# Tuning a nanobody against an ASCH domain, mutation by mutation

The surface this nanobody covered had three parts: an exposed stretch of beta strand, a helix presenting an arginine, and a short loop of glutamate, threonine and proline. They belong to the target, an ASCH domain-containing protein from Campylobacterota.

Target sequence: MLYKVKAKFHEDLLKEFFKKLTDGTIENQKPDGLEMINSMKKAKIVEANSVAWYEQCFCETPLNHERTTVYDRYFTEFETTLVDEAKDDIIGDSFWEYMEVL

Starting nanobody: EVQLVESGGGLVQPGGSLTLSCAASGFTFSDYDMAWYRQAPGKKRELVAGIESRGSRTYMDSVKGRFTISRDNAKNSVYLQMNSLRAEDTAVYYCATNLIKGGGPFGVEKVNLWGQGTLVTVSS

Every structure and outcome below was computed, and none was confirmed by experiment. Residues are numbered sequentially along each chain, without an antibody numbering scheme.

In the starting model, binder residues R57, Y59 and D61 made backbone hydrogen bonds along target residues F78, T80 and L82. The binder's second recognition loop, CDR2, also reached the helix, where binder E52 formed a salt bridge with target R67. The third loop, CDR3, met the target's E60, T61 and P62. Each mutant was made from, and compared with, the best design so far, called the parent sequence.

## 1. S56L and F106R

In our computational screen, S56L with F106R was predicted to weaken binding. In the parent sequence, S56 in CDR2 hydrogen-bonded to target R67 and rested against target F78, while F106 in CDR3 lay on target T61 and P62. The mutant could not be placed reliably. Leucine may have crowded its site, or arginine may have been a poor substitute for a ring against proline, but the effects could not be separated. Neither mutation was kept.

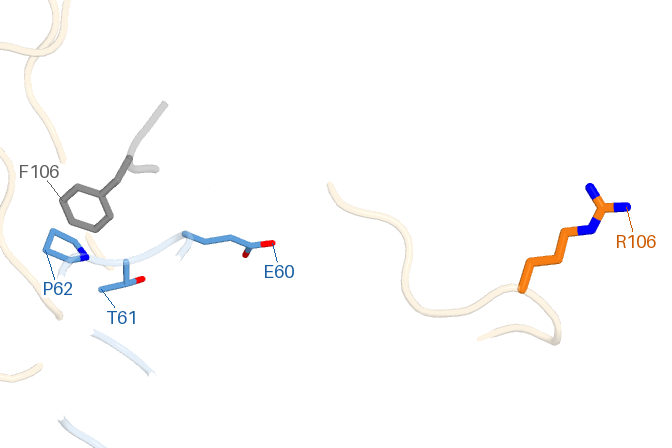
F106R laid onto the parent's pose near target E60, T61 and P62, with the old side chain in gray, the new one in orange and target residues in blue. Only one of the repeated predictions is pictured each time, with dashes for its possible hydrogen bonds; the text goes by what most predictions agree on, which may be fewer bonds.

## 2. S56A

The sequence containing S56A was predicted to bind the target more tightly. Losing the serine hydroxyl removed the hydrogen bond to target R67, and alanine only grazed that residue and target F78. These thinner contacts do not explain the gain, though a hydroxyl can cost more to pull out of water than its hydrogen bond repays. S56A joined the parent sequence.

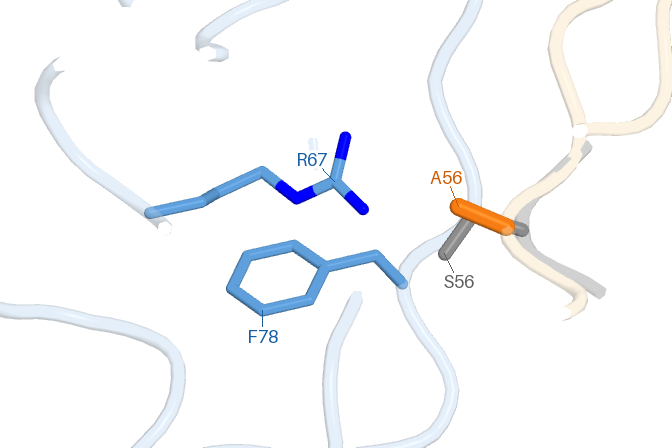
S56A beside target R67 and F78.

## 3. T58Q

The binder bearing T58Q was modelled as sticking to the target less well than the parent sequence. Threonine at this CDR2 position sat against target P62 and hydrogen-bonded to target T80. Glutamine touched both but made no hydrogen bond, and binder F106 lost contact with target P62. The longer, more flexible side chain probably placed its polar group less well, and T58 stayed.

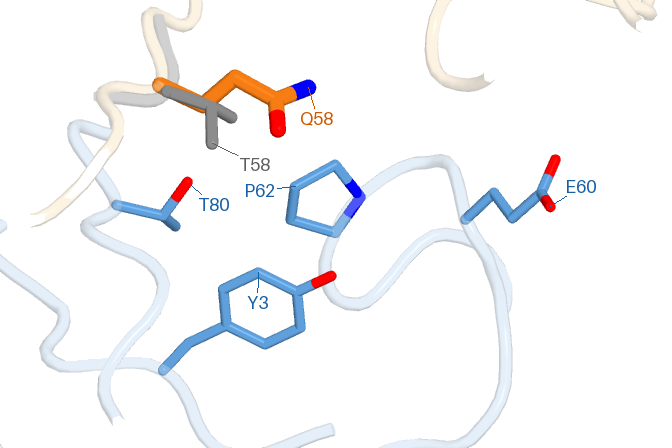
T58Q among target Y3, E60, P62 and T80.

## 4. E52D

E52D in the binder was expected to lower affinity sharply. Glutamate had leaned on target T61 while pairing with target R67, and with aspartate no dependable pose emerged. Aspartate keeps the charge but is one carbon shorter, so it may have been unable to serve both partners. The mutation was dropped.

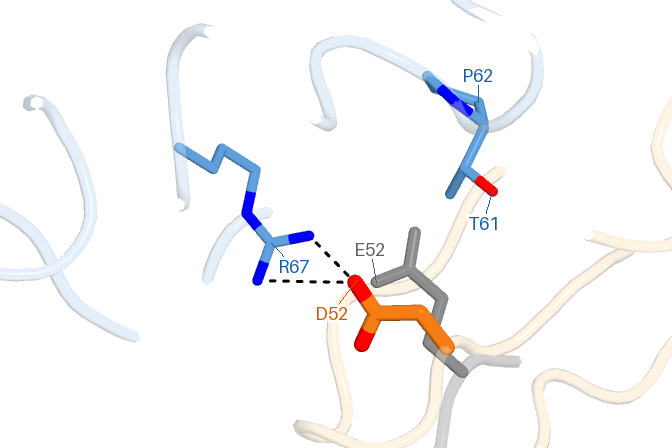
E52D near target T61, P62 and R67.

## 5. G107K

With G107K in this binder, predicted binding went up. The CDR3 glycine had no consistent contact with the target, whereas lysine brushed target M1 and E60. Elsewhere, binder T58 settled against target T80 and gained a hydrogen bond to its backbone. A positive charge near the acidic E60 may have helped, although no salt bridge appeared, and the closer fit in CDR2 may also have mattered. G107K was carried forward.

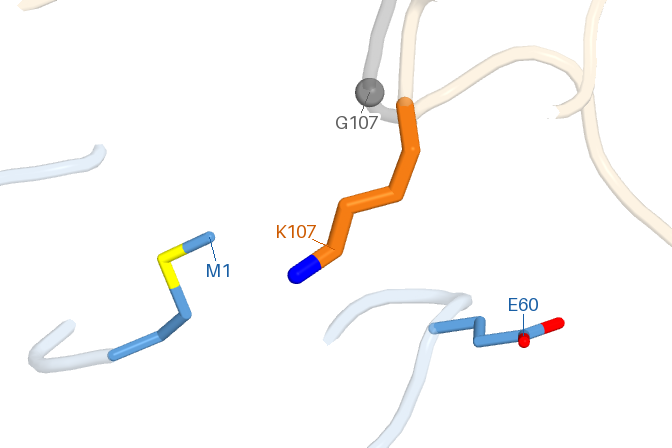
G107K with target M1 and E60.

## 6. K110Y

Our screen predicted that K110Y would weaken binding greatly. This CDR3 lysine had lain against target E60 and formed a salt bridge with it, and the mutant found no convincing position on the target. Tyrosine can offer surface to a glutamate but cannot pair with its charge, which probably accounts for the loss. K110 was retained.

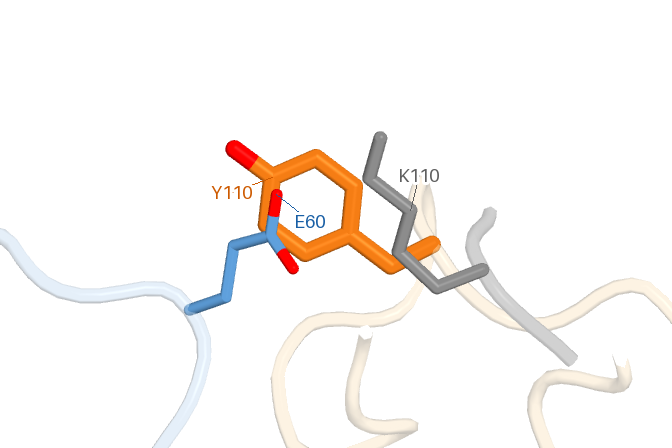
K110Y next to target E60.

## 7. T58H and K107Y

The sequence containing T58H and K107Y bound more tightly in the prediction. Histidine preserved the contact with target P62 and a hydrogen bond to target T80, though it gave up threonine's packing on T80 and the bond to its backbone. Y107 rested against target E60, which lysine had only skimmed, while binder F106 slipped off target P62.

Histidine's ring can pack and hydrogen-bond at once, and tyrosine offers a broad face to the carbon stem of a glutamate. Either could have supplied the gain, and both entered the parent sequence.

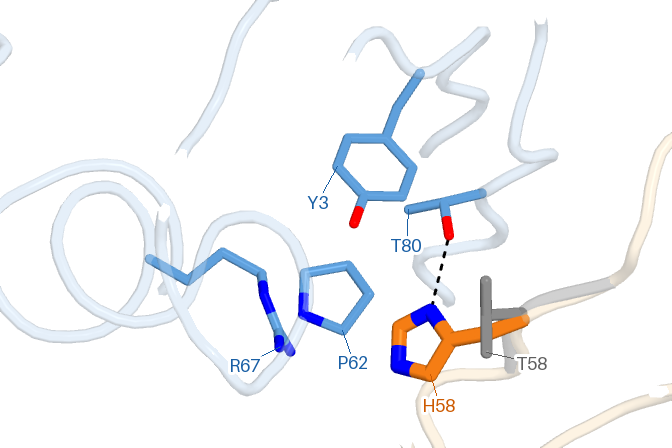
T58H surrounded by target Y3, P62, R67 and T80.

## 8. F106Y

The binder bearing F106Y was predicted to stick about as well as the parent sequence. Phenylalanine touched target T61, and tyrosine reached both T61 and P62. The site seemed to accept either aromatic ring, with no clear reward for the hydroxyl or the restored proline contact. F106 stayed.

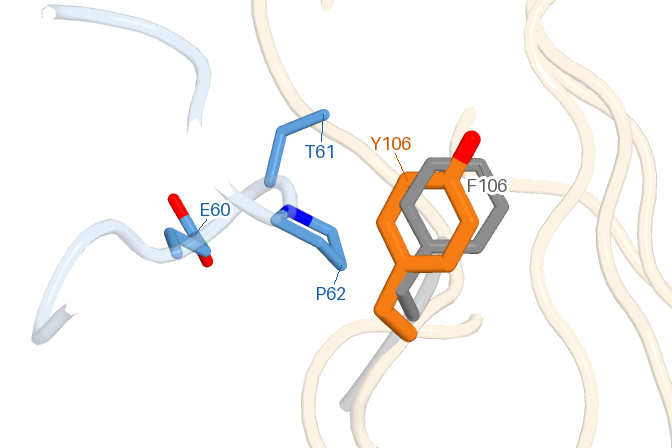
F106Y alongside target E60, T61 and P62.

## 9. E52A

E52A was expected to cause a large drop in affinity. Alanine has neither the charge that paired with target R67 nor the length that glutamate laid against target T61, and the mutant's pose was uncertain. Removing both features probably cost the binder an anchor, so the parent sequence was unchanged.

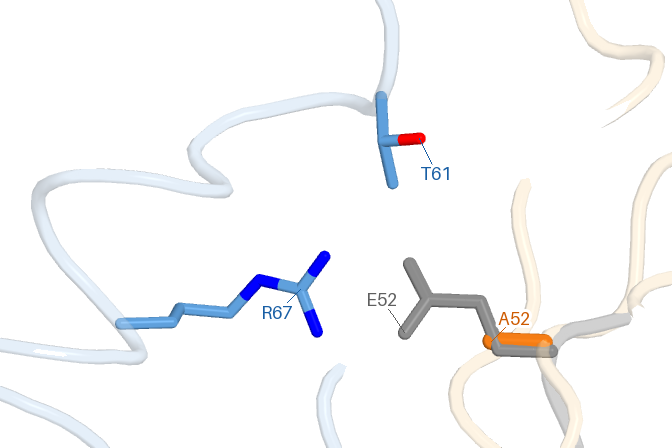
E52A laid onto the parent's pose, with target T61 and R67.

## 10. G103Y

With G103Y, computed binding went down steeply. This CDR3 glycine had made no lasting contact, and tyrosine only just reached target E60. Binder R57 and D61 even gained contacts with target E79 and V83, respectively, so the contacts do not explain the loss. A bulky ring may have disturbed the shape of the loop. The mutation was discarded.

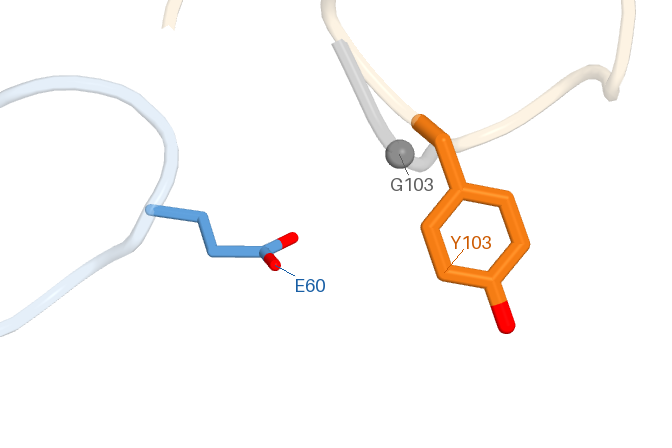
G103Y near target E60.

## 11. E52Y

In the screen, E52Y was predicted to weaken binding severely. Where glutamate had engaged target T61 and R67, the tyrosine mutant gave no trustworthy pose. Aromatic rings can stack against arginine, but a large neutral ring apparently could not stand in for the carboxylate here. E52 remained.

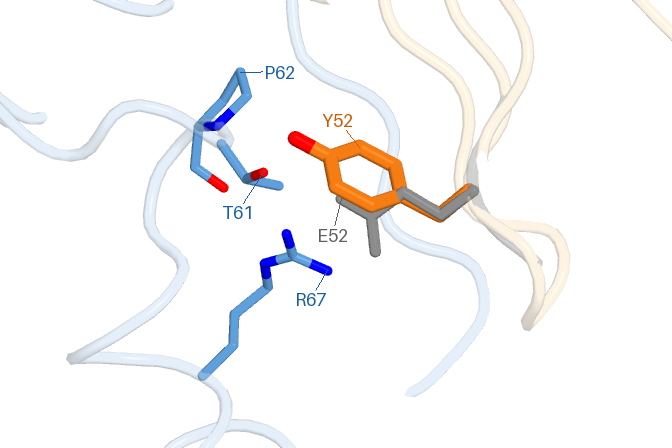
E52Y laid onto the parent's pose beside target T61, P62 and R67.

## 12. E52D and Y107K

The sequence containing E52D and Y107K was modelled as binding far more loosely. Aspartate kept the salt bridge with target R67 but lost contact with target T61, while lysine lay against target E60 as tyrosine had. The loss cannot be divided between the mutations, though E52D alone had been very costly in an earlier parent sequence. A salt bridge by itself therefore seemed insufficient at position 52, where glutamate's extra length may allow a better fit. Neither mutation was kept.

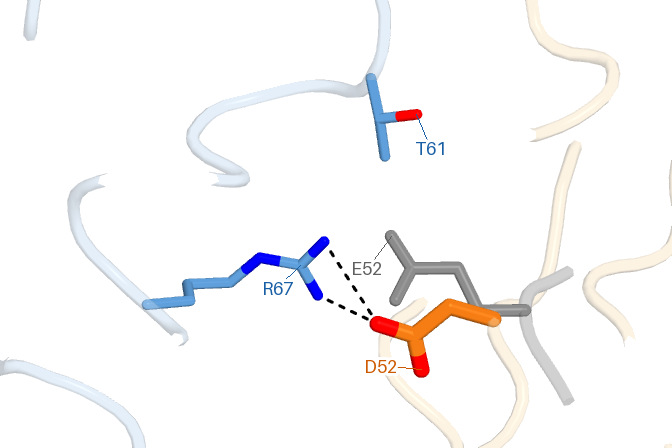
E52D with target T61 and R67.

## 13. E52Q

The binder bearing E52Q was predicted to stick far worse than the parent sequence. Glutamine is nearly the same shape as the glutamate that touched target T61, but it cannot form a salt bridge with target R67. No reliable pose was found, and the mutation was dropped. Taken with the aspartate mutants, this suggested that the position needed both charge and length.

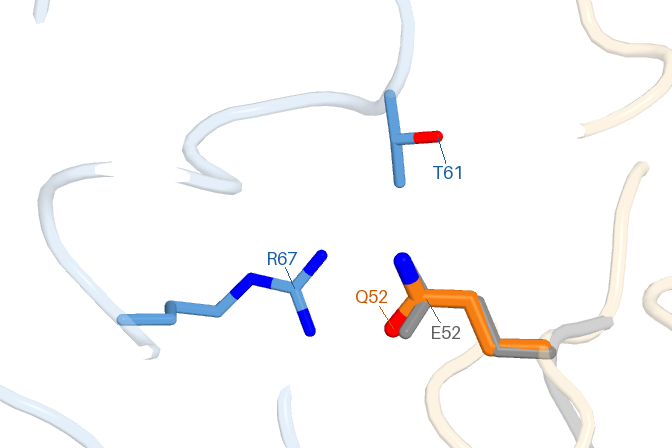
E52Q laid onto the parent's pose near target T61 and R67.

## 14. E52Q and R57H

Together, E52Q and R57H were expected to lower affinity greatly. In the parent sequence, E52 held target T61 and R67, and the backbone of R57 in CDR2 bonded to that of target F78 and T80. The mutant could not be positioned with any certainty. Since E52Q alone had caused a large loss, this showed only that histidine did not rescue it. Both were set aside.

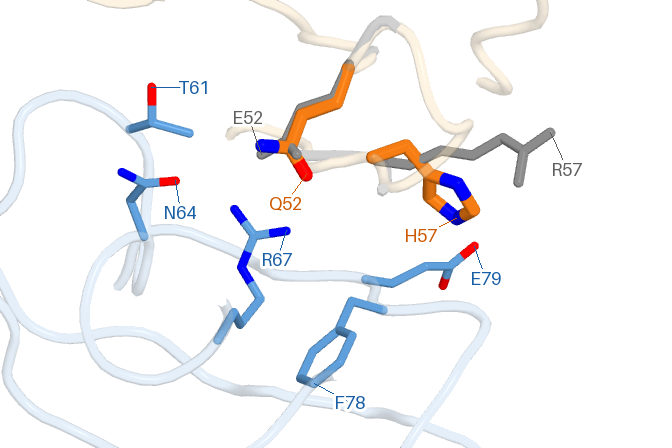
E52Q and R57H laid onto the parent's pose, with target T61, N64, R67, F78 and E79.

## 15. G103N

With G103N, predicted binding stayed about where it was. Neither glycine nor asparagine made a persistent contact, although binder R57 came to rest against target E79. Glycine was evidently not essential here, which hinted that tyrosine's bulk had been the earlier problem. The parent sequence kept G103.

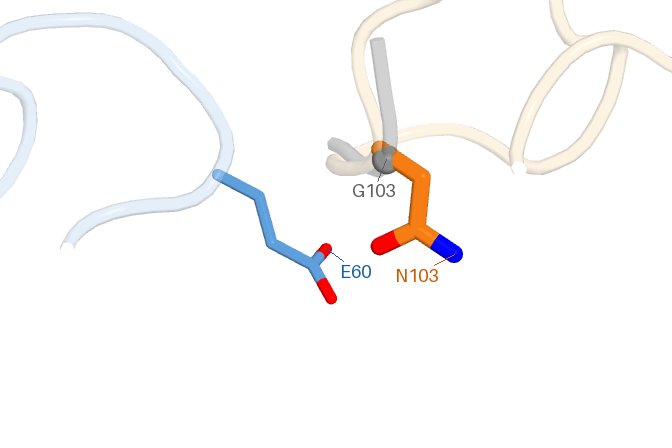
G103N shown with target E60.

## 16. R57Y and Y107F

Our screen predicted much weaker binding for R57Y with Y107F. The binder shifted on the target, position 57 lost its backbone bonds to target F78 and T80, and position 107 left target E60. Neither new ring found a steady partner. A side chain can influence whether its backbone lines up for pairing, so R57Y may have upset that alignment, but the missing hydroxyl at 107 could also have contributed. Neither was carried forward.

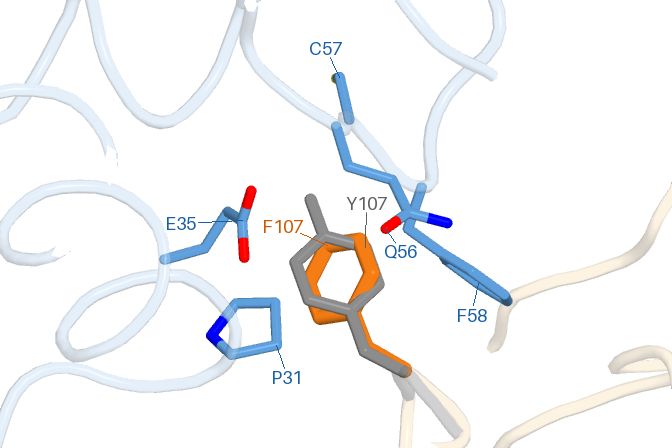
Y107F with the old binder laid onto the new pose, near target P31, E35, Q56, C57 and F58.

## 17. A56V and K110Y

The sequence containing A56V and K110Y was computed to bind much more loosely. A56 had lightly touched target R67 and F78, and K110 had paired with target E60, but the mutant had no well-defined pose. K110Y had been very damaging alone, so the missing charge was a likely cause, and valine's own effect remained unknown. Both were dropped.

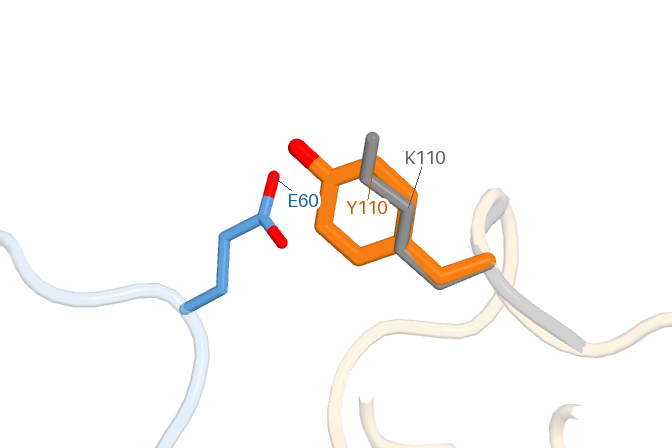
K110Y laid onto the parent's pose beside target E60.

## 18. R57Q and K110Q

The binder bearing R57Q and K110Q was predicted to stick far less well than the parent sequence. It adopted a different pose, in which Q57 lost the backbone bonds to target F78 and T80 and found no stable replacement. Q110 lay against target L34 instead of pairing with E60. Each mutation removed a positive charge, and either may have helped unseat the binder. Neither was kept.

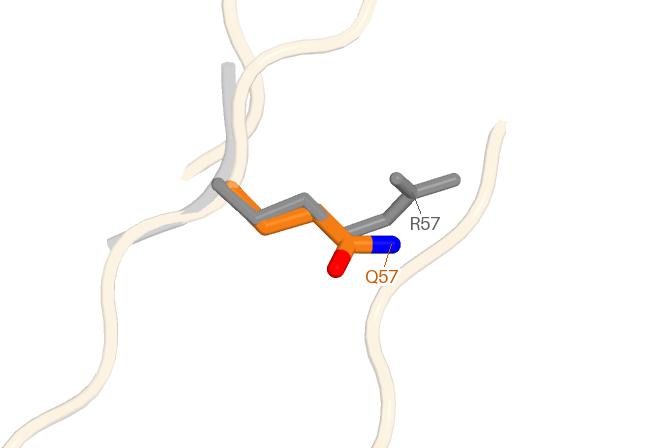
R57Q with the old binder laid onto the new pose and no target residue close enough to draw.

## The final design

The best design was mutant 7, which differed from the start by S56A, T58H and G107Y. Its predicted binding was far better than that of the starting nanobody, and its interface was modelled with confidence.

Final sequence: EVQLVESGGGLVQPGGSLTLSCAASGFTFSDYDMAWYRQAPGKKRELVAGIESRGARHYMDSVKGRFTISRDNAKNSVYLQMNSLRAEDTAVYYCATNLIKGGGPFYVEKVNLWGQGTLVTVSS

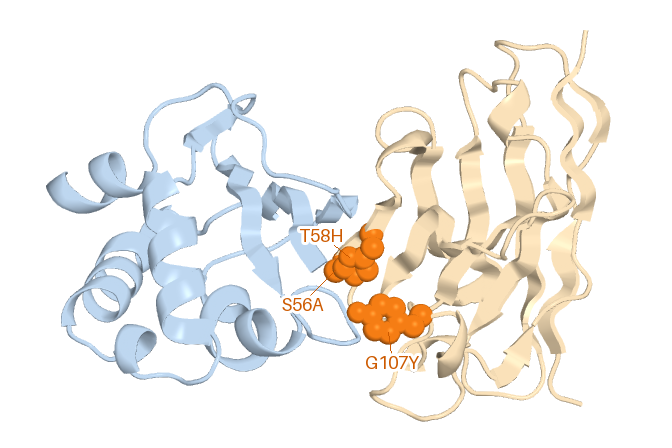
The whole final complex, with the target in pale blue, the binder in pale orange and the side chains that differ from the start as orange spheres.

## What this target wants from a binder

The predictions favored matched charges at the helix and the loop: glutamate at binder position 52, reaching target R67 while resting on T61, and lysine at binder position 110, paired with target E60. Along the strand, they favored backbone pairing from binder R57 and Y59 to target F78, T80 and L82. The binder's framework added D61 against target T81 and a salt bridge from K64 to target E79, though Y59, D61 and K64 were never varied.

Around that core, the models preferred alanine to serine at binder position 56, and at 58 a side chain that could touch target P62 while hydrogen-bonding to T80, as threonine and histidine did. Either phenylalanine or tyrosine suited position 106, against target T61. Position 107 did better with a side chain reaching target E60 than with glycine, and the best combination had tyrosine there alongside H58.

The predictions argued against shortening or neutralizing binder E52, giving up the charge of K110, and placing glutamine at 58 or a bulky ring at 103. Replacing binder R57 also looked risky, although it was only ever changed alongside another mutation.